Engineer: The target is an HPr-rel-A system PqqD family protein from Noviherbaspirillum, possibly just one domain of it, and the binder is a nanobody.

Target: MQWRIIDENALQLRFWDGEFVVYNALSGDIHVLDERAAHILQALQQAPADVLSLVQRFAIEWQCEPSDDLQQEIEMTVSDMHALALVERA

Starting design: QVQLQESGGGLVQAGGSLRLSCAASGSTSSISAMGWYRQAPGKEREFVAAIFSIGVTDYADSVKGRFTISRDNAKNTVYLQMNSLKPEDTAVYYCAVRLWRDPEFSYWGQGTQVTVSS

The two are predicted to dock like this:
């Protein structure tokens, strides 16, 4: 199952007051993200992806094992971003 | 392991410009941020600017509007464009790198001297 951002021009990432923040120009909402969540969102801005491909990429970049725990972290982050209307099923 | 090589320092008149470069090699895919710190004689090292791997930037208040940090991902190189230089900018400038697994900047260059004369 692939995920994508809601609109390629709607989301703006900023570093503001020590935090990563995404502004959604369609809704006017602002959300605080941790850095790993911001990294996942940025990856989906580059191209749609499924969770397995994100696990393989981020295991390398985050220097960790491509474990069930990593997969669960990424699934939960994508699910949270979906609930915030930042990403959708492709 | 990340290795850093700085260049671009020198002597410049007040009001002038310099561009610093810092090339990273080694485990560069794991870099979460690259940045610049500086240390003037008799002072503590202070933050100047950072660029995060996700593309956002941060600047010290004292350099906002005058300095611009940028990154060439193909070369794993960060640049600091320093415009409108002042004598107060005189310092040794250090490139710094933070990895995704680390809470702090932990890799440092040797430093490059910037001297701004009036």
């Amino acid at each position: 199952m692939q995920w994508r951002i809601i609109d390629e021009n709607a989301l703006q990432l900023r570093f503001w007051d020590g935090e990563f923040v995404v502004y959604n120009a369609l809704s006017g909402d602002i959300h605080v993200l941790d850095e790993r969540a911001a990294h996942i969102l940025q990856a989906l801005q580059q191209a749609p992806a499924d969770v397995l491909s994100l696990v393989q990429r981020f295991a390398i970049e985050w220097q960790c094992e491509p474990s069930d725990d990593l997969q669960q972290e990424i699934e939960m982050t994508v699910s949270d971003m979906h609930a915030l209307a930042l990403v959708e099923r492709a | 392991q990340v290795q850093l090589q700085e260049s671009g320092g020198g002597l410049v008149q007040a009001g002038g410009s310099l561009r610093l470069s810092c090339a990273a090699s080694g485990s560069t895919s794991s870099i979460s941020a690259m940045g610049w710190y500086r240390q003037a004689p008799g002072k503590e090292r202070e933050f100047v600017a950072a660029i995060f791997s996700i593309g956002v930037t941060d600047y010290a208040d004292s350099v906002k509007g005058r300095f611009t940090i940028s990154r060439d991902n193909a070369k794993n190189t960060v640049y600091l464009q320093m415009n409108s230089l002042k004598p107060e900018d005189t310092a040794v400038y250090y490139c710094a790198v933070r990895l995704w697994r680390d809470p702090e900047f932990s890799y440092w260059g040797q430093g490059t001297q910037v001297t701004v004369s009036s």

How does the design sit?

Analyst: Every structure and binding outcome here is computed, not measured. Numbering is sequential along each chain, without an antibody scheme.

The binder's CDR2 lays Phe52, Ile54, Val56 and Asp58 over the target's strand residues Leu13, Arg14, Phe15 and Phe20, with Ile54 also reaching helical Ala38, His39 and Gln42. In CDR3, Arg98 forms a salt bridge with target Glu35, Trp100 rests against target Glu35, His39 and Trp62, and Arg101 meets target Gln63. CDR1's Ser30 touches that glutamine too and hydrogen-bonds to the backbone of target Glu61. This design is our first template.

Engineer: Does p.Trp100Phe/p.Phe105Ala tend to improve or spoil binding?

Analyst: It is predicted to spoil it badly, and the variant has no reliable docked position. Both mutations are in CDR3. Phenylalanine offers less surface than Trp100 to target Glu35, His39 and Trp62. Binder Phe105 has no stable target contact, but might support the loop. Either loss could be responsible, and the template stays.

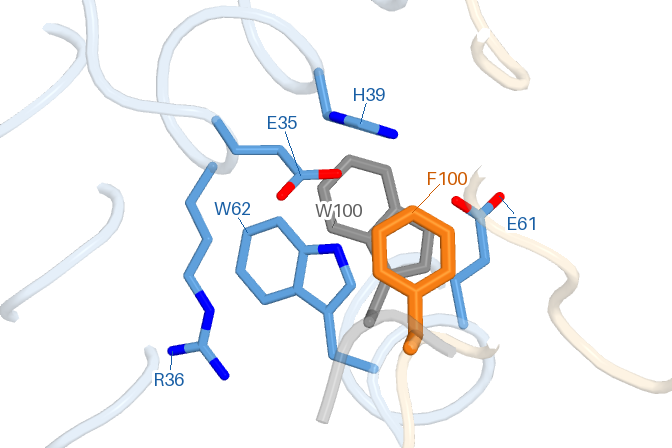
Binder p.Trp100Phe near target Glu35, His39 and Trp62, with the old side chain gray, the new one orange and target residues blue. Here and below, any dashes link polar atoms that lie close in one sampled model; the text follows the consensus of the predictions, so the two can differ.

Engineer: Weaker or stronger: the binder with p.Phe52Leu?

Analyst: Much weaker, by prediction. In the template, this CDR2 ring lies against target Phe15 and Phe20, whereas the leucine variant finds no convincing fit. Leucine is still hydrophobic, so the aromatic pair probably needs a broad, flat partner. We keep Phe52.

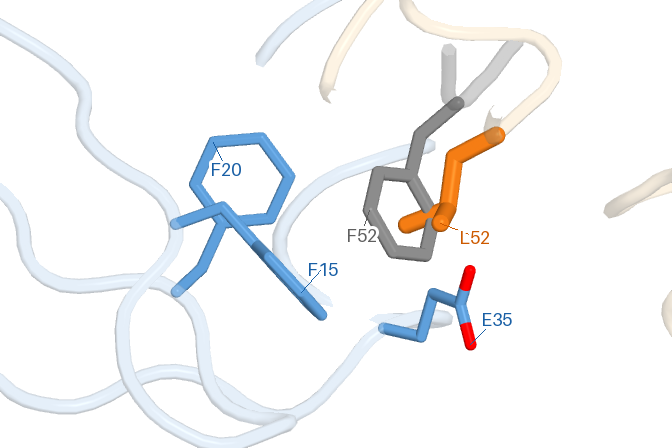
Binder p.Phe52Leu beside target Phe15 and Phe20.

Engineer: Tighter or looser binding after p.Arg101Gln?

Analyst: Far looser in the model, with no dependable placement on the target. Binder Arg101 leans on Gln63 in a target loop. Glutamine stays polar but is shorter and uncharged, so reach or positive charge may matter here. The arginine stays.

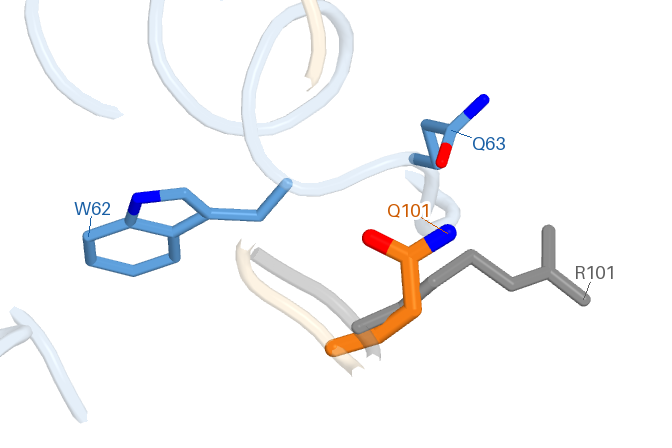
Binder p.Arg101Gln, overlaid on the template's pose, near target Trp62 and Gln63.

Engineer: Does binding get worse or better with p.Ser32Arg?

Analyst: Much worse, most likely: the predicted docking becomes uncertain. Ser32 in CDR1 only grazes target Glu35. Arginine would seem to complement that acid, but its bulky guanidinium group may be hard to accommodate where binder Arg98 already pairs with it. The template is unchanged.

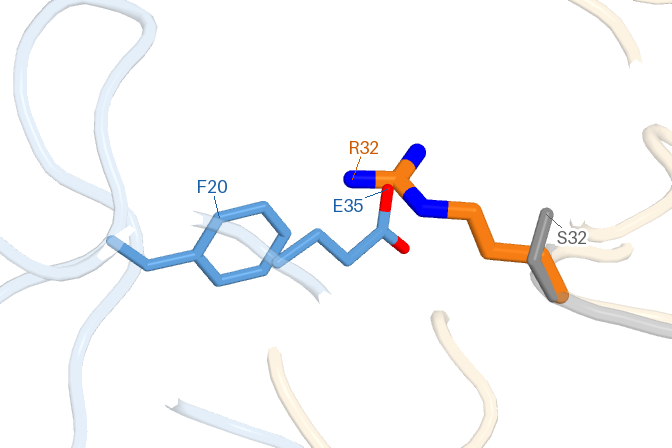
Binder p.Ser32Arg, superimposed on the template's pose, with target Phe20 and Glu35.

Engineer: What's the binding verdict on p.Arg98Asn/p.Leu99Gly?

Analyst: Unfavorable: much weaker predicted binding, and no settled pose. Asparagine cannot replace binder Arg98's salt bridge to target Glu35. Binder Leu99 only brushes target Gln63, but glycine could make CDR3 floppier. The two effects can't be separated, and neither mutation is kept.

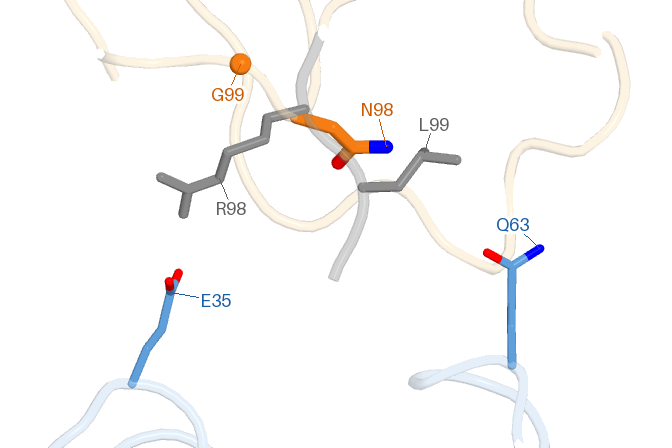
Binder p.Arg98Asn/p.Leu99Gly, placed on the template's pose, with target Glu35 and Gln63.

Engineer: Does p.Ser30Tyr enhance binding?

Analyst: No, predicted binding is about the same. The binder loses serine's hydrogen bond to the backbone of target Glu61, while the tyrosine lies against target Ile60, Glu61 and Gln63. The added packing plausibly offsets the lost bond. With no clear gain, the template stands.

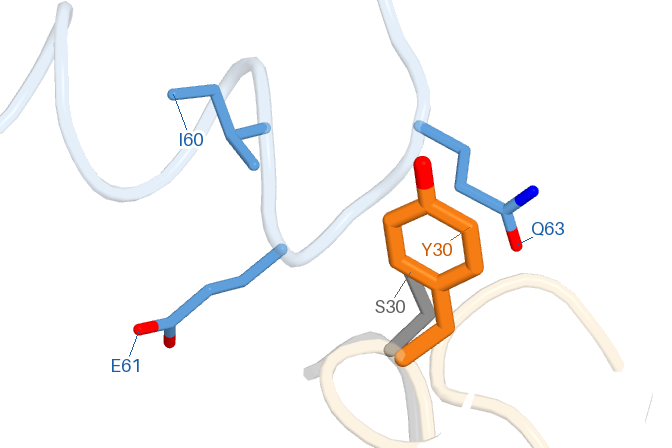
Binder p.Ser30Tyr beside target Ile60, Glu61 and Gln63.

Engineer: Is p.Phe52Tyr/p.Trp100Phe likely to improve or spoil binding?

Analyst: It is expected to spoil it severely, leaving no trustworthy pose. Tyrosine brings a hydroxyl to the binder's contact with target Phe15 and Phe20, while phenylalanine shrinks the ring facing target Glu35, His39 and Trp62. Both variants containing Phe100 fare poorly, though neither isolates it. We keep the template.

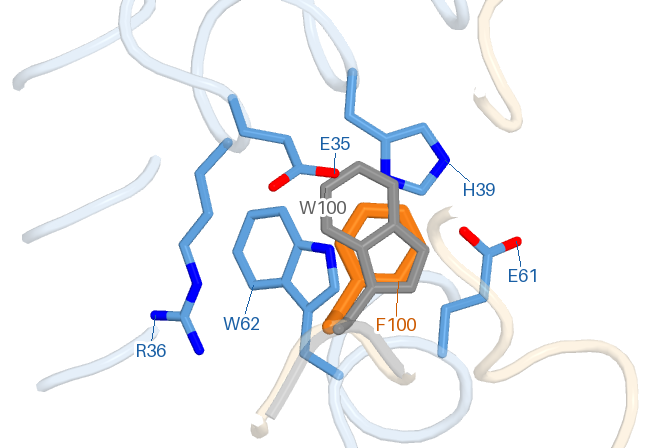
Binder p.Trp100Phe with target Glu35, His39 and Trp62.

Engineer: Is the binder weaker or stronger with p.Thr57Tyr/p.Arg101Ser?

Analyst: Far weaker, the prediction says, with no clear docking. CDR2's Thr57 hardly reaches target Phe15, and tyrosine adds considerable bulk there. Serine is probably too short to reproduce binder Arg101's contact with target Gln63. That fits the glutamine result, although the tyrosine may contribute. Both are dropped.

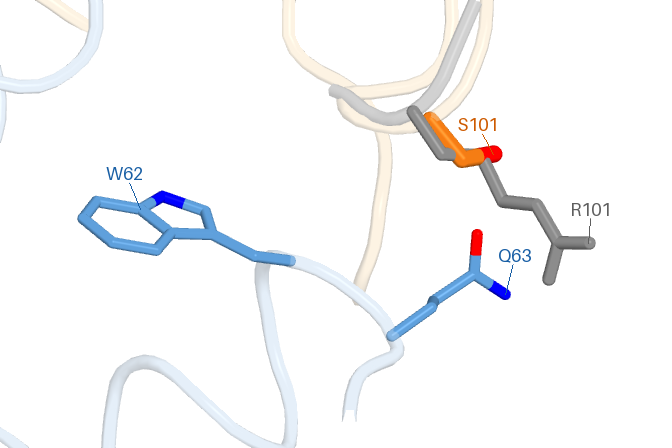
Binder p.Arg101Ser, overlaid on the template's pose, near target Trp62 and Gln63.

Engineer: Tighter or looser with p.Ser29Trp/p.Ser30Asn?

Analyst: Much looser, as modelled, and the binder has no well-defined position. Its Ser29 skims target Ile60 and Glu61, while Ser30 bonds to the Glu61 backbone. Since position 30 tolerates tyrosine, crowding by tryptophan at 29 is a reasonable suspicion, but the asparagine isn't cleared. The template holds.

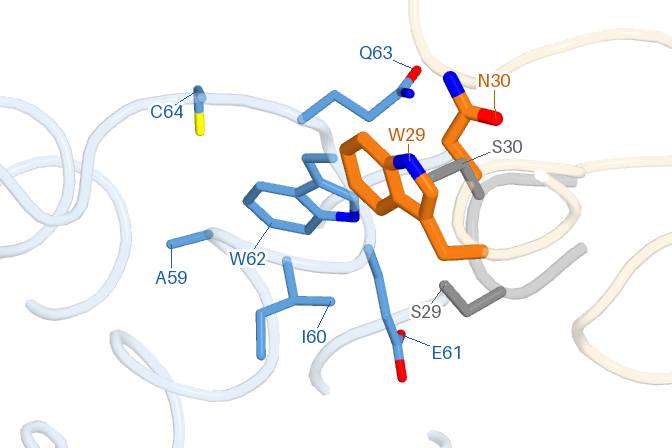
Binder p.Ser29Trp/p.Ser30Asn, superimposed on the template's pose, along target residues Ala59 to Cys64.

Engineer: Does binding get worse or better with p.Ser30Thr/p.Ala33Ser?

Analyst: Better, according to the prediction. In CDR1, Thr30 still touches target Gln63 but lacks serine's hydrogen bond to target Glu61. Binder position 33 makes no lasting target contact with either side chain. Elsewhere, binder Ile54 gains packing against target Leu13. A small shift in seating is possible, but the contacts don't show which mutation helps. This variant becomes the template.

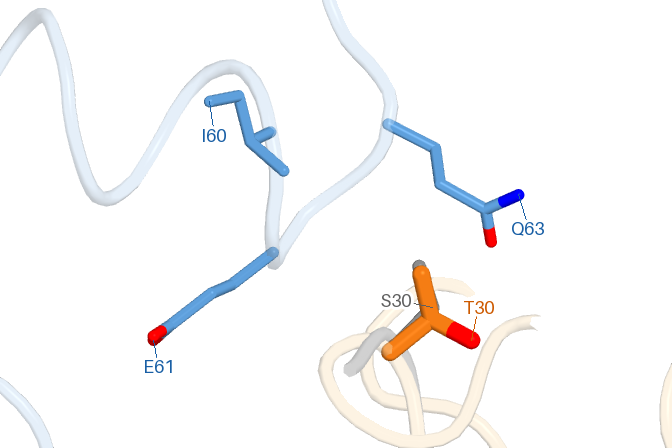
Binder p.Ser30Thr beside target Ile60, Glu61 and Gln63.

Engineer: What's the verdict on p.Ile54Met/p.Arg98Tyr?

Analyst: Strongly unfavorable for predicted binding, with no credible pose. Binder Ile54 now spans target Leu13, Phe20, His39 and Gln42, between strand and helix. Flexible methionine may fill that space less well than branched isoleucine, and tyrosine at 98 removes the charge pairing with target Glu35. Either could account for it, and neither carries forward.

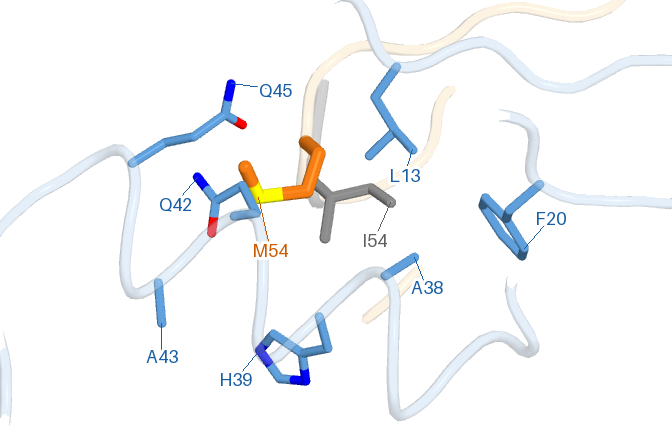
Binder p.Ile54Met, placed on the template's pose, among target Leu13, Phe20, Ala38, His39 and Gln42.

Engineer: Does p.Asp58Asn/p.Arg98His enhance binding?

Analyst: No, it sharply reduces predicted binding, and the docking is unresolved. Binder Asp58 rests on target Phe15, and asparagine keeps its size while removing its charge. Histidine, shorter than arginine and mostly neutral, is a poor salt-bridge partner for target Glu35. Every replacement of binder Arg98 points the same way, though each comes with another mutation. The template stays.

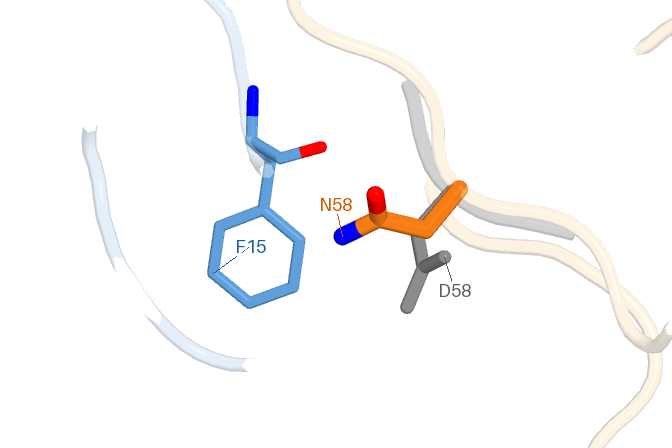
Binder p.Asp58Asn, overlaid on the template's pose, next to target Phe15.

Engineer: Does p.Val56Pro tend to improve or spoil binding?

Analyst: It improves it in the model. Proline covers the same target residues as valine: Leu13, Arg14, Phe15 and Phe20. Binder Ile54 also regains its contact with target Ala38. Proline's ring restricts the backbone while staying nonpolar, so it may hold CDR2 in a shape suited to this patch. Pro56 joins the template.

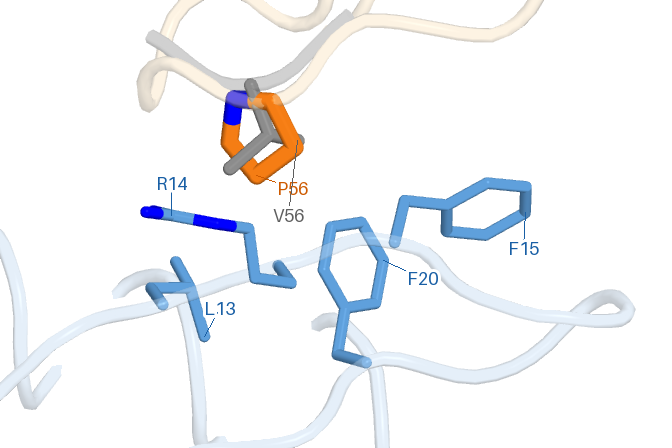
Binder p.Val56Pro against target Leu13, Arg14, Phe15 and Phe20.

Engineer: Weaker or stronger: the binder with p.Ser29Val/p.Pro56Val?

Analyst: Computed to be much weaker. Binder Val29 only grazes target Ile60 and Glu61, as serine does, and Val56 touches the same strand residues as proline. The contacts therefore don't explain the drop. Undoing the proline plausibly costs something, and a branched residue at 29 may add to it. We retain Ser29 and Pro56.

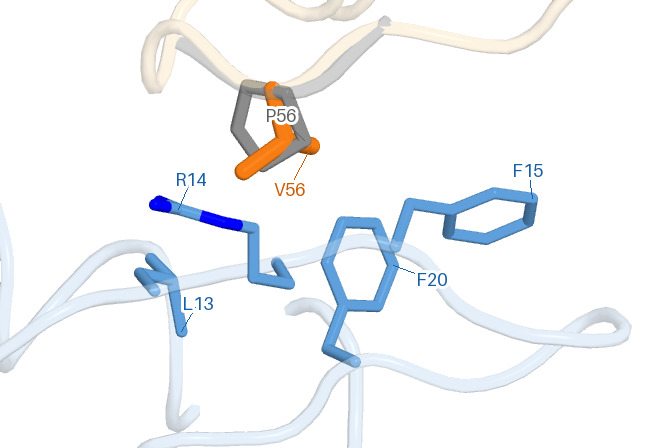
Binder p.Pro56Val against target Leu13, Arg14, Phe15 and Phe20.

Engineer: Tighter or looser after p.Thr57Ile/p.Arg101Leu?

Analyst: Far looser by prediction, without a reliable pose. In this template, binder Arg101 both packs against and hydrogen-bonds to target Gln63, and leucine's side chain cannot make that bond. Isoleucine removes a hydroxyl at binder position 57, which scarcely meets target Phe15. The arginine is the likelier loss, given that replacing it alone is damaging. Neither mutation is adopted.

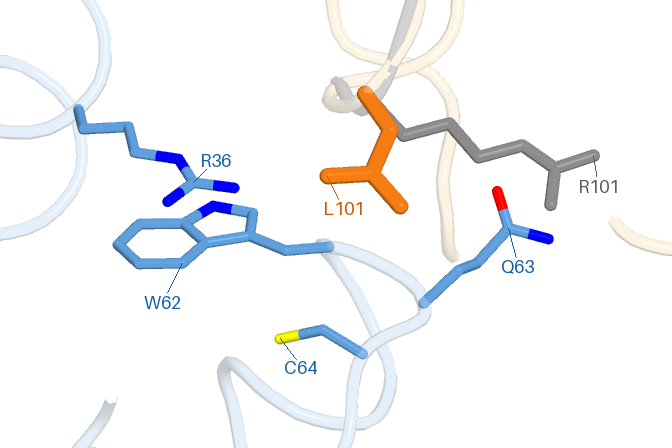
Binder p.Arg101Leu, superimposed on the template's pose, near target Arg36, Trp62 and Gln63.

Engineer: Does binding get worse or better with p.Ser32Lys/p.Phe105Tyr?

Analyst: Better, the model suggests. Where serine barely reaches target Glu35, binder Lys32 packs against it and forms a salt bridge alongside Arg98's. Binder Tyr105, like phenylalanine, has no steady hold on the target, and binder Trp100 gives up a contact with target Glu61.

The new bridge is the obvious candidate, though Tyr105 may contribute. Lysine's slimmer tip might fit where arginine's does not, but the arginine variant comes from an earlier template. Both mutations are kept.

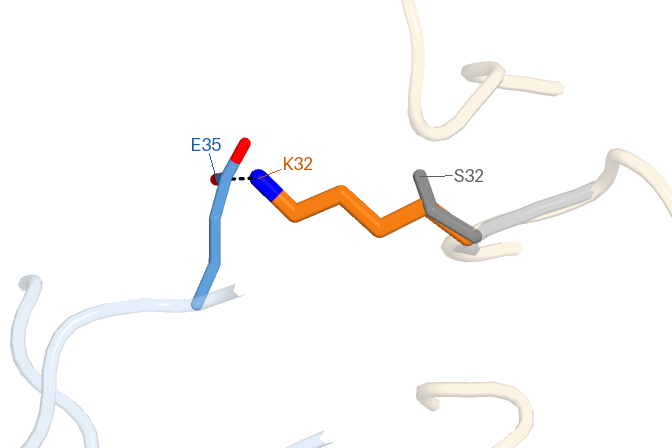
Binder p.Ser32Lys beside target Glu35.

Engineer: Which design comes out best overall?

Analyst: That one, carrying p.Ser30Thr/p.Ser32Lys/p.Ala33Ser/p.Val56Pro/p.Phe105Tyr. Its predicted binding is far better than the starting design's, and its interface is modelled with confidence.

Final design: QVQLQESGGGLVQAGGSLRLSCAASGSTSTIKSMGWYRQAPGKEREFVAAIFSIGPTDYADSVKGRFTISRDNAKNTVYLQMNSLKPEDTAVYYCAVRLWRDPEYSYWGQGTQVTVSS

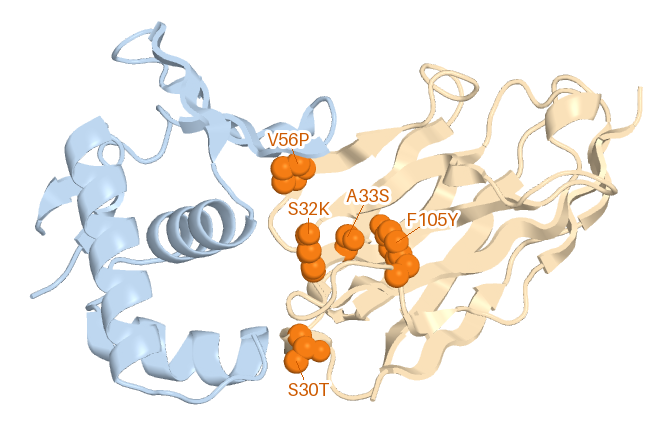
The whole final complex, with the target pale blue, the binder pale orange and side chains that differ from the start as orange spheres.

Engineer: What does this target want from a binder?

Analyst: The predictions favor shaped, nonpolar CDR2 side chains over the target's Leu13, Phe15 and Phe20: an aromatic Phe52, a rigid Pro56, and Ile54 reaching across to the helix, with Asp58 also resting on Phe15. They favor positive charge at target Glu35, from binder Arg98 and Lys32, a broad Trp100 against target His39 and Trp62, and long, polar Arg101 at target Gln63. Binder position 30 is more forgiving, accepting serine, tyrosine or, alongside Ser33, threonine.

They argue most directly against binder Leu52, Gln101 and Arg32, each much worse alone. Replacing binder Ile54, Asp58, Arg98 or Trp100, or enlarging Ser29 or Thr57, also looks risky, though that evidence comes only from paired mutations.